Side-chain replacements in an antibody Fv against a WGR domain protein

The target was a WGR domain-containing protein from Rhodospirillales, possibly just one domain of it.

Target sequence: METQWIVLQAINGELNVYRSWRCELGRDLFGVLVVSVTFGRVARTGRTLRHAMPDEAAAARFVRHALARRAGAKKRCGASYRVVERSGFDDLPELLAA

Starting Fv: VH: EVQLVESGGGLIQPGGSLRLSCAASGLTFSISTMSWVRQAPGKGLEWVSVIYSSGITYYADSVKGRFTISRDNSKNTLYLQMNSLRAEDTAVYYCARRYGKTESWGQGTLVTVSS VL: DIQMTQSPSSLSASVGDRVTITCQASQDTIMPLNWYQQKPGKAPKLLIYDASNLQTGVPSRFSGSGSGTDFTFTISSLQPEDIATYYCQQLGFGTSTFGQGTRLEIK

Backbone model:
């Protein structure tokens, strides 16, 4: 599996909302499947959390839940996330159709 | 070099059935998202159906219940089974492949539904 | 299903002009939006993916922008070979929708 990643941003200047969210799925140097999530304010370093996954199905479930939470952001903070850039994530529409 | 070649189009009466095929080469078929998109003469593009690498399928409301998308990974071939055809199904049918940032289209096959 | 409103439906411009085409989605989603060029008798060609990313091999005069429900496709300096019909495509939850298209002609 090649490393895949996606960057989402939610920006509303009137509400001072400048959120950045990045998710990376890949294998580390030891072959362990890892989901890495980086979040914070746009143009800042942010915080990265890493999650070792037992298999690809667990990784897909994790990513699906994380993306679903981003899809609901407008009600919470007044800005919707959009895809800014990605490498892979070809099944994003299906991944979110749960 | 990626190639997608559609076949199976032709003239059919309303209520009839056709099966379209899309033969793929130069690509890793089993991990590709495959779609059918149609275009009626002189009209715009209309998305018809998709099959994801997982095998999960979705359909446009206009064809749901009448069309079935499928794939045979051993033959690198995408299919569209079209039943209960109507005049408004007349179009050029394209197959399209998505993998990463790469997107490829066939040249289309014409389906004409006419009495 | 997501509905797309693309405008204008047709457009005539001179070589060198800046051309702008818009799409408005019926829903604000995180799903990708793409822009395609289709020349007569040919299959569509992907130009812009995920609203603003230029596909490999596409000239830099093409660009895309937008967020929420409002998206813009721009040709910074129109060339004769840009005669085509342009479509936006919004991905939905498993599904997809094309805009109605914009037929671009050279005056």
């Amino acid at each position: 599996m090649e490393t895949q990643w996606i960057v989402l941003q939610a920006i509303n200047g009137e509400l001072n909302v400048y959120r950045s969210w990045r998710c990376e799925l890949g294998r580390d140097l030891f072959g362990v499947l890892v989901v890495s999530v980086t979040f914070g304010r746009v143009a800042r370093t942010g915080r990265t959390l890493r999650h070792a996954m037992p298999d690809e199905a667990a990784a897909a479930r994790f990513v699906r839940h994380a993306l679903a939470r981003r899809a609901g952001a407008k009600k919470r903070c007044g800005a919707s996330y959009r895809v800014v850039e990605r490498s892979g994530f070809d099944d994003l529409p299906e991944l979110l159709a749960a | 070099e990626v190639q997608l070649v559609e076949s199976g189009g032709g003239l059919i009466q309303p209520g009839g059935s056709l099966r379209l095929s899309c033969a793929a080469s130069g690509l890793t078929f089993s991990i590709s998202t495959m779609s059918w998109v149609r275009q009626a003469p002189g009209k715009g593009l209309e998305w018809v159906s998709v099959i994801y690498s997982s095998g999960i399928t979705y359909y446009a409301d206009s064809v749901k219940g009448r069309f079935t998308i499928s794939r045979d990974n051993s033959k690198n071939t995408l299919y569209l089974q079209m039943n209960s055809l109507r005049a408004e199904d007349t179009a050029v049918y394209y197959c399209a492949r998505r993998y990463g940032k790469t997107e490829s289209w066939g040249q289309g096959t014409l389906v004409t539904v006419s009495s | 299903d997501i509905q797309m409103t693309q405008s204008p439906s047709s457009l005539s411009a001179s070589v060198g002009d800046r051309v702008t085409i818009t799409c408005q989605a019926s829903q604000d989603t995180i799903m990708p939006l793409n822009w395609y060029q289709q020349k007569p008798g040919k299959a569509p060609k992907l130009l812009i993916y995920d609203a603003s990313n230029l596909q490999t091999g596409v000239p830099s005069r093409f660009s895309g922008s937008g967020s929420g429900t409002d998206f813009t496709f721009t040709i910074s300096s129109l060339q004769p070979e840009d005669i085509a019909t342009y479509y936006c495509q919004q991905l939905g939850f498993g599904t997809s929708t094309f805009g109605q298209g914009t037929r671009l002609e050279i005056k």

The site ran from a strand carrying R82 and R86, through a loop with D90 and D91, into a helical stretch from L92 to A97. The heavy chain faced the acidic D90, D91 and E94, while the light chain covered the strand and the nonpolar L92, P93 and L96. Numbering is sequential along each chain. All structures and changes in binding described here were computed, not measured.

The first variant was heavy R98N, at a CDR-H3 arginine with no consistent target contact. It was strongly disfavored by the calculation, and the complex could not be modelled reliably. The arginine may have shaped the loop or supplied useful charge near the target's acidic patch.

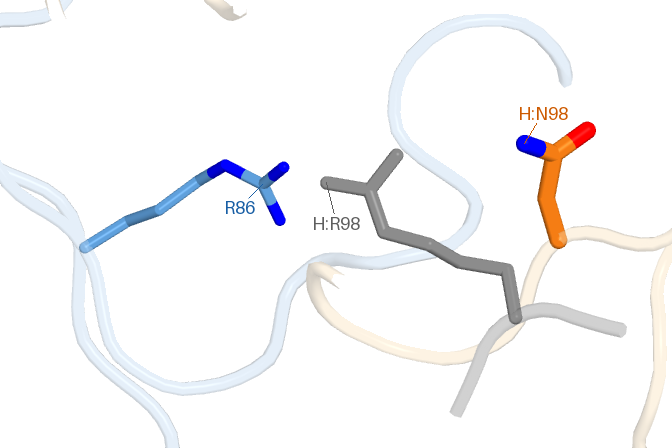
Heavy R98N near target R86, with the old side chain gray, the new one orange and the target's residues blue. In every panel, a dashed line is a polar contact in that particular model; the text counts only contacts that most of the models share.

Heavy S53G removed a CDR-H2 hydroxyl that hydrogen-bonded to target D91. The variant underperformed in silico. Its placement was uncertain, but glycine could not have made that side-chain bond and may also have loosened the loop.

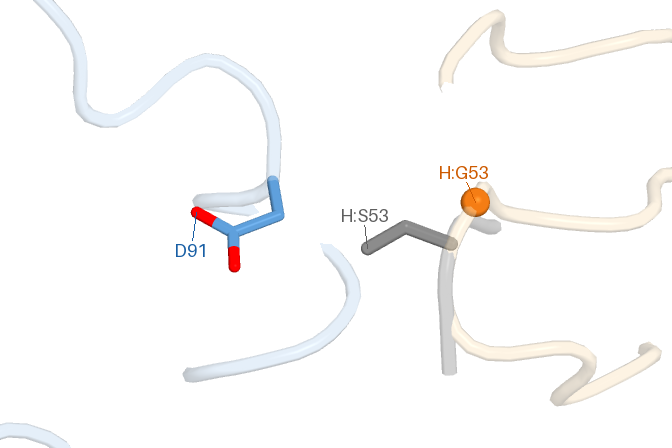
Heavy S53G with target D91.

Light G94N replaced a CDR-L3 glycine whose backbone hydrogen-bonded to the backbone of target P93. This was predicted to be very damaging, and no dependable binding arrangement emerged. Such a close approach between main chains probably left little room for a side chain.

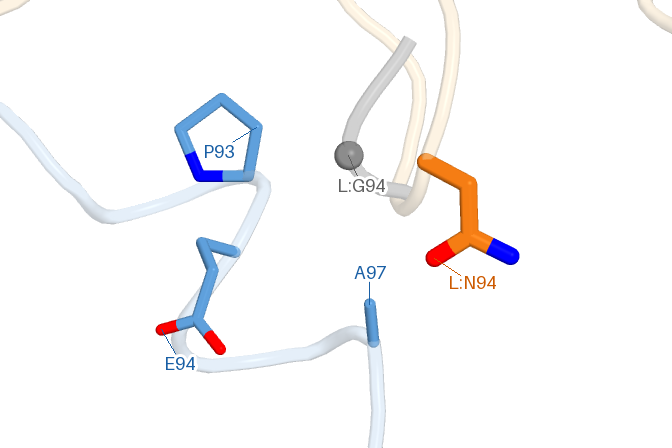
Light G94N, overlaid on the earlier design's pose, with target P93, E94 and A97.

In CDR-L1, light D28I replaced an aspartate hydrogen-bonded to target S80. The modelled interaction got much weaker, with no trustworthy structure to inspect. Isoleucine cannot accept that bond and presumably suited the polar surroundings of target S80 and K74 poorly.

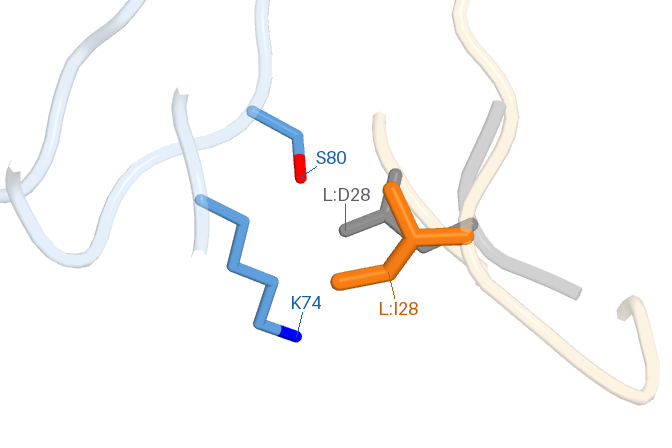
Light D28I, overlaid on the earlier design's pose, with target K74 and S80.

Heavy Y99R changed a CDR-H3 tyrosine that only grazed target E2 and D90. The calculation strongly favored it, and it became the baseline. The arginine itself held no persistent contact, but heavy R98 gained a salt bridge to target D91, heavy K101 a hydrogen bond to the backbone of target R86, and light I30 contact with target L8. Heavy I56 drew back from target E94. Extra positive charge facing an acidic surface probably helped the whole loop settle.

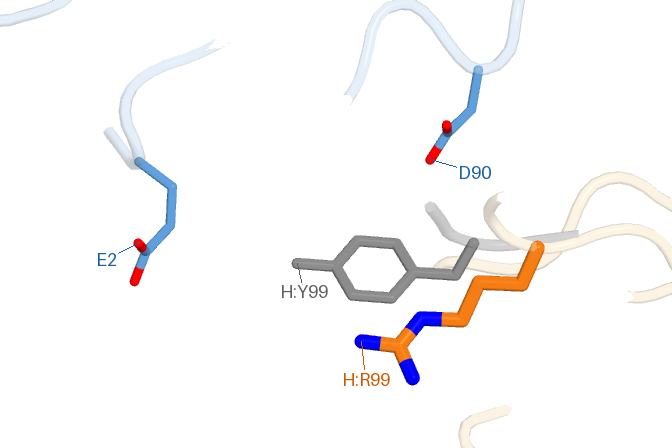
Heavy Y99R with target E2 and D90.

Light D50E lengthened the CDR-L2 acid that formed a salt bridge with target R86. It was predicted to be tolerated, with no real gain, so the baseline stayed. Glutamate kept the bridge. Elsewhere, new contacts, including heavy Y52 against target P93, apparently offset hydrogen bonds lost by heavy K101, light S52 and light G94.

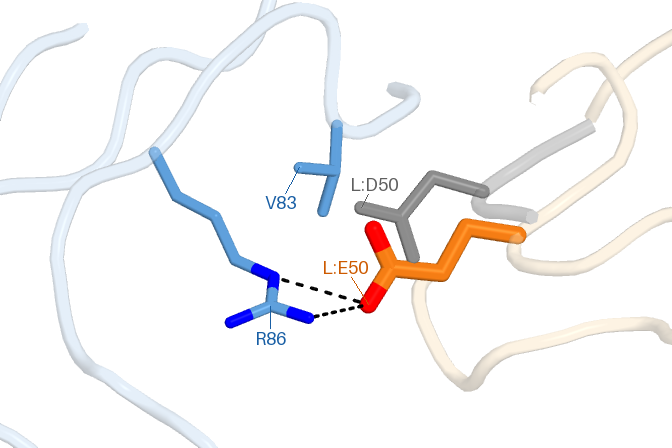
Light D50E with target V83 and R86.

Light F93W enlarged a CDR-L3 ring that rested on target L96 and A97. The calculation disfavored it. Tryptophan lay against target R64, L67, A68 and L92 instead. Heavy S53 gained bonds to target E94, but light D28 and heavy K101 lost their hydrogen bonds, and light I30 left target L67. The bigger ring seemed to shift the Fv out of a better fit.

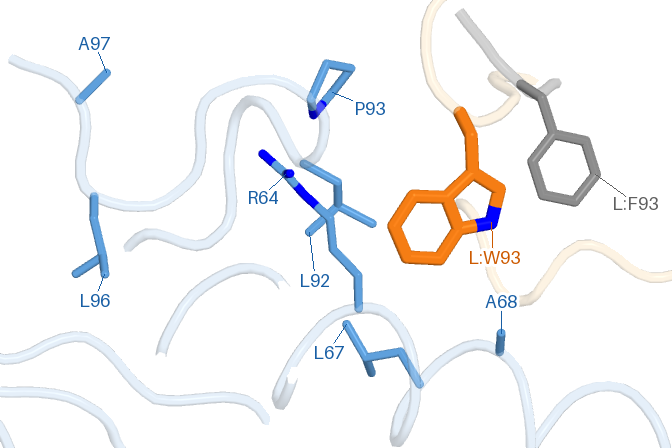
Light F93W with target R64, L67, A68, L92, P93, L96 and A97.

Heavy I56T altered a CDR-H2 isoleucine that by now only brushed target E94. This variant outperformed the baseline in silico and took its place. Threonine hydrogen-bonded to that glutamate, and light I30 gained contact with target A71. The likely benefit was keeping a branched shape while offering the carboxylate a hydroxyl.

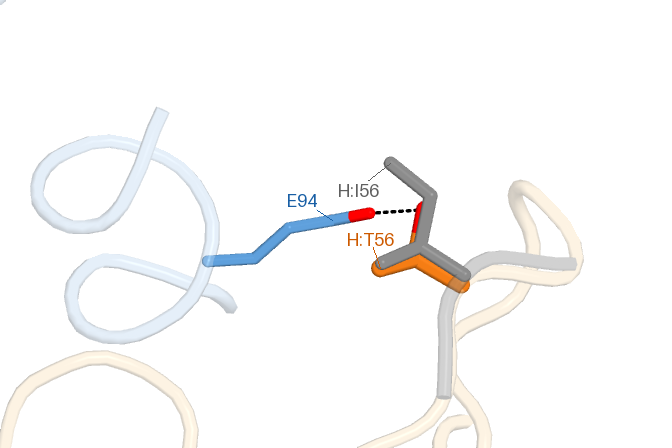
Heavy I56T with target E94.

Heavy G100L added a side chain to a CDR-H3 glycine whose backbone hydrogen-bonded to target D90. The predicted damage was large, and the Fv could not be placed with confidence. A purely hydrocarbon side chain may have been a poor neighbor for the charged target residues E2 and D90.

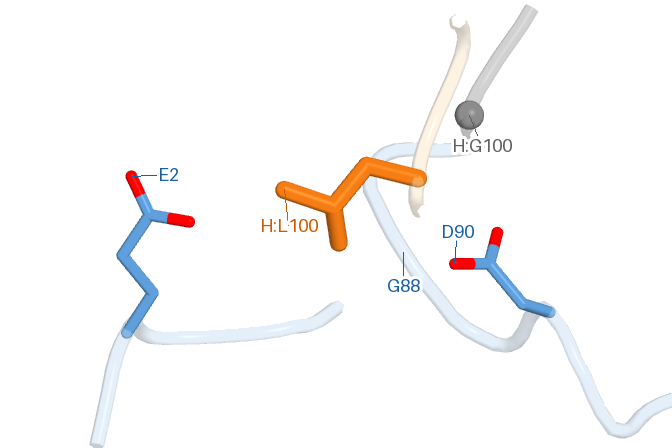
Heavy G100L with target E2, G88 and D90.

Light M31L replaced a CDR-L1 methionine lying against target L92, P93 and L96. It was predicted to be advantageous and was carried forward. Leucine touched the same residues, and light I30 lost contact with target A71, so the contacts did not explain the gain. Perhaps leucine filled this nonpolar patch with less flexibility to give up.

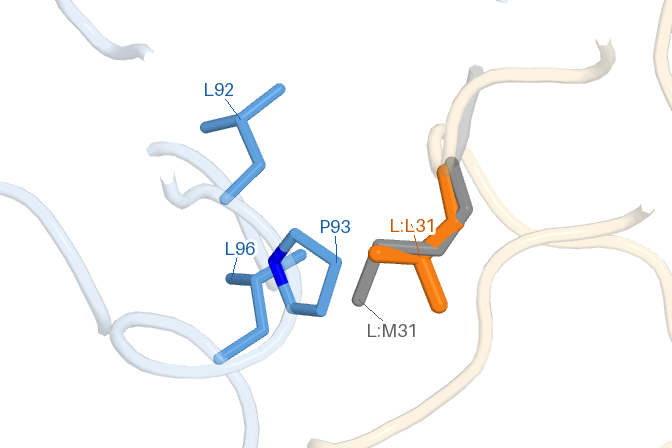
Light M31L with target L92, P93 and L96.

Light D50Q put a neutral amide in place of the aspartate paired with target R86. The variant badly underperformed in silico and gave no reliable model of the complex. Since the similarly sized glutamate had been tolerated, the missing negative charge was the likely cause.

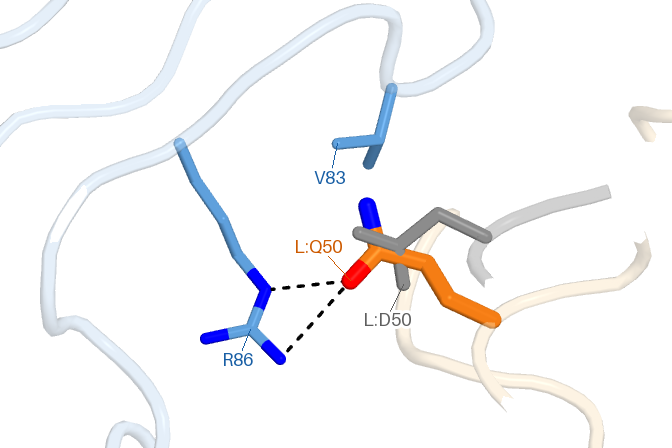
Light D50Q with target V83 and R86.

Heavy G100R returned to the glycine bonded through its backbone to target D90. The modelled interaction was about as strong as before, and the baseline was kept. Arginine traded that bond for a salt bridge to target E2, while light D50 gained contact with target V83. Bulk alone therefore seemed not to have been leucine's problem.

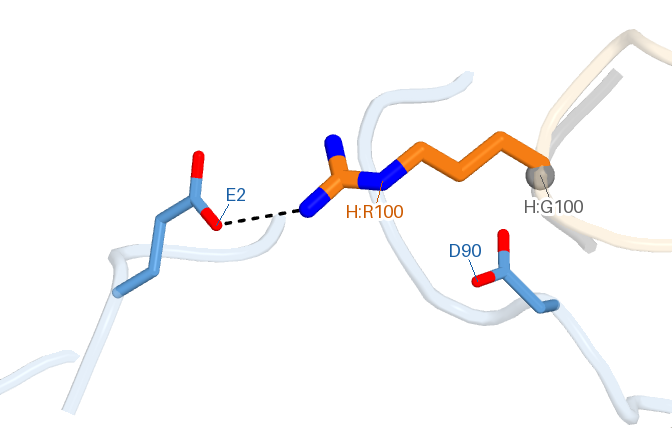
Heavy G100R with target E2 and D90.

Heavy G100D tried the opposite charge at the same glycine, next to target D90. It was predicted to be tolerated but did not displace the baseline. The backbone bond survived and heavy K101 packed against target R86, which may have balanced any repulsion between the new aspartate and target D90.

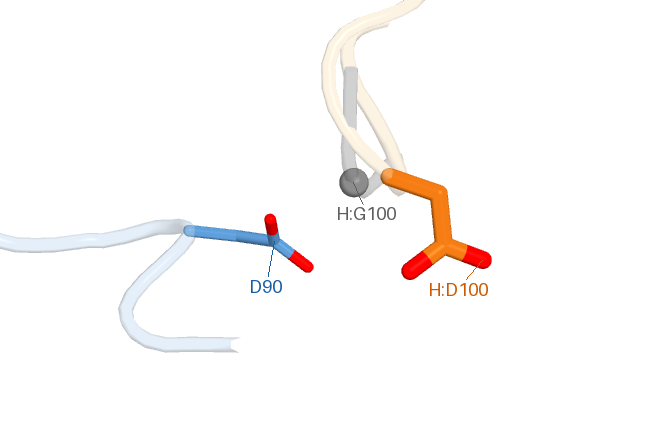
Heavy G100D with target D90.

Light L31V shortened the leucine covering target L92, P93 and L96. The modelled interaction got weaker. Valine still met P93 and L96 but no longer reached L92, and light I30 exchanged target L96 for A71. With both methionine and leucine faring better, reach seemed to matter here.

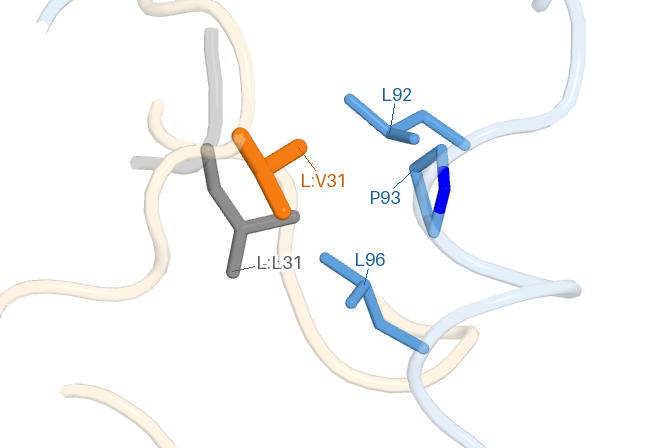
Light L31V with target L92, P93 and L96.

Light G94M put a long, flexible side chain on the glycine bonded to the backbone of target P93. It was heavily disfavored by the calculation. That bond disappeared and methionine only skimmed target A97. Light D28 moved from target S80 to A71, and light I30 lost target L96. As polar and nonpolar replacements had both fared badly, the position probably needed glycine's small size or backbone freedom.

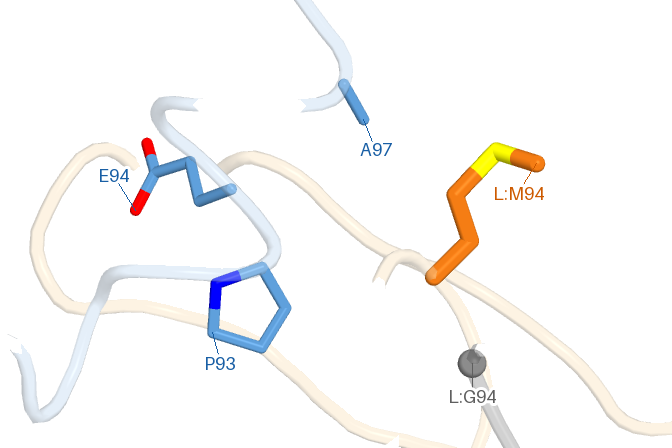
Light G94M with target P93, E94 and A97.

Heavy G100N placed a small amide on the glycine whose backbone bonded to target D90. The calculation was essentially indifferent, and glycine stayed. The bond was retained and heavy K101 packed against target R86, consistent with a position that accepted polar side chains without profiting from them.

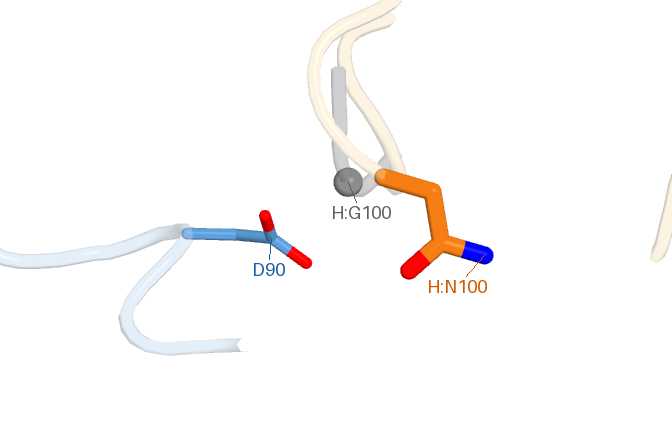
Heavy G100N with target D90.

The best design overall carried heavy I56T + Y99R and light M31L, and its predicted binding was much better than that of the starting Fv.

Final Fv: VH: EVQLVESGGGLIQPGGSLRLSCAASGLTFSISTMSWVRQAPGKGLEWVSVIYSSGTTYYADSVKGRFTISRDNSKNTLYLQMNSLRAEDTAVYYCARRRGKTESWGQGTLVTVSS VL: DIQMTQSPSSLSASVGDRVTITCQASQDTILPLNWYQQKPGKAPKLLIYDASNLQTGVPSRFSGSGSGTDFTFTISSLQPEDIATYYCQQLGFGTSTFGQGTRLEIK

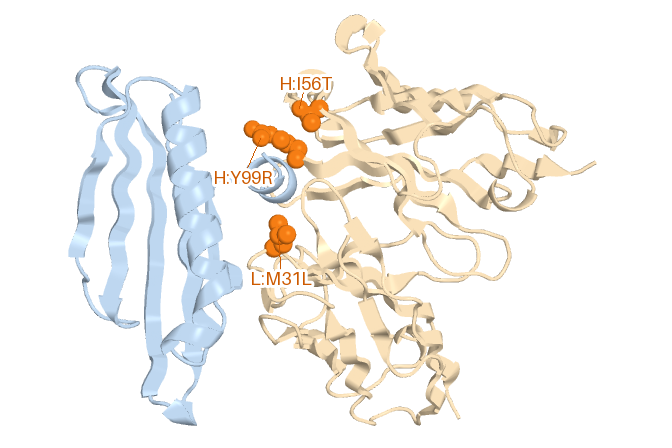
The whole final complex, with the target pale blue, the binder pale orange and the side chains that differ from the start as orange spheres.

On the target's acidic side, the predictions favored positive charge and hydrogen-bond donors. In the confidently modelled final complex, heavy R98 and R99 formed salt bridges with target D91 and D90 respectively, heavy T33 bonded to D91, and heavy S54 and T56 bonded to E94. Heavy S53 was better kept than reduced to glycine. Heavy position 100 accepted glycine or the polar and charged residues tried, but not leucine.

On the light chain, the predictions favored an acid of either length at position 50 for target R86, and aspartate over isoleucine at 28 for target S80. The target's nonpolar patch of L92, P93, L96 and A97 was best served by light I30, L31 and F93, with G94 allowing the backbones to meet. The changes to avoid were removing those charges, shrinking light 31 to valine, enlarging light 93 to tryptophan, and adding a side chain at light 94.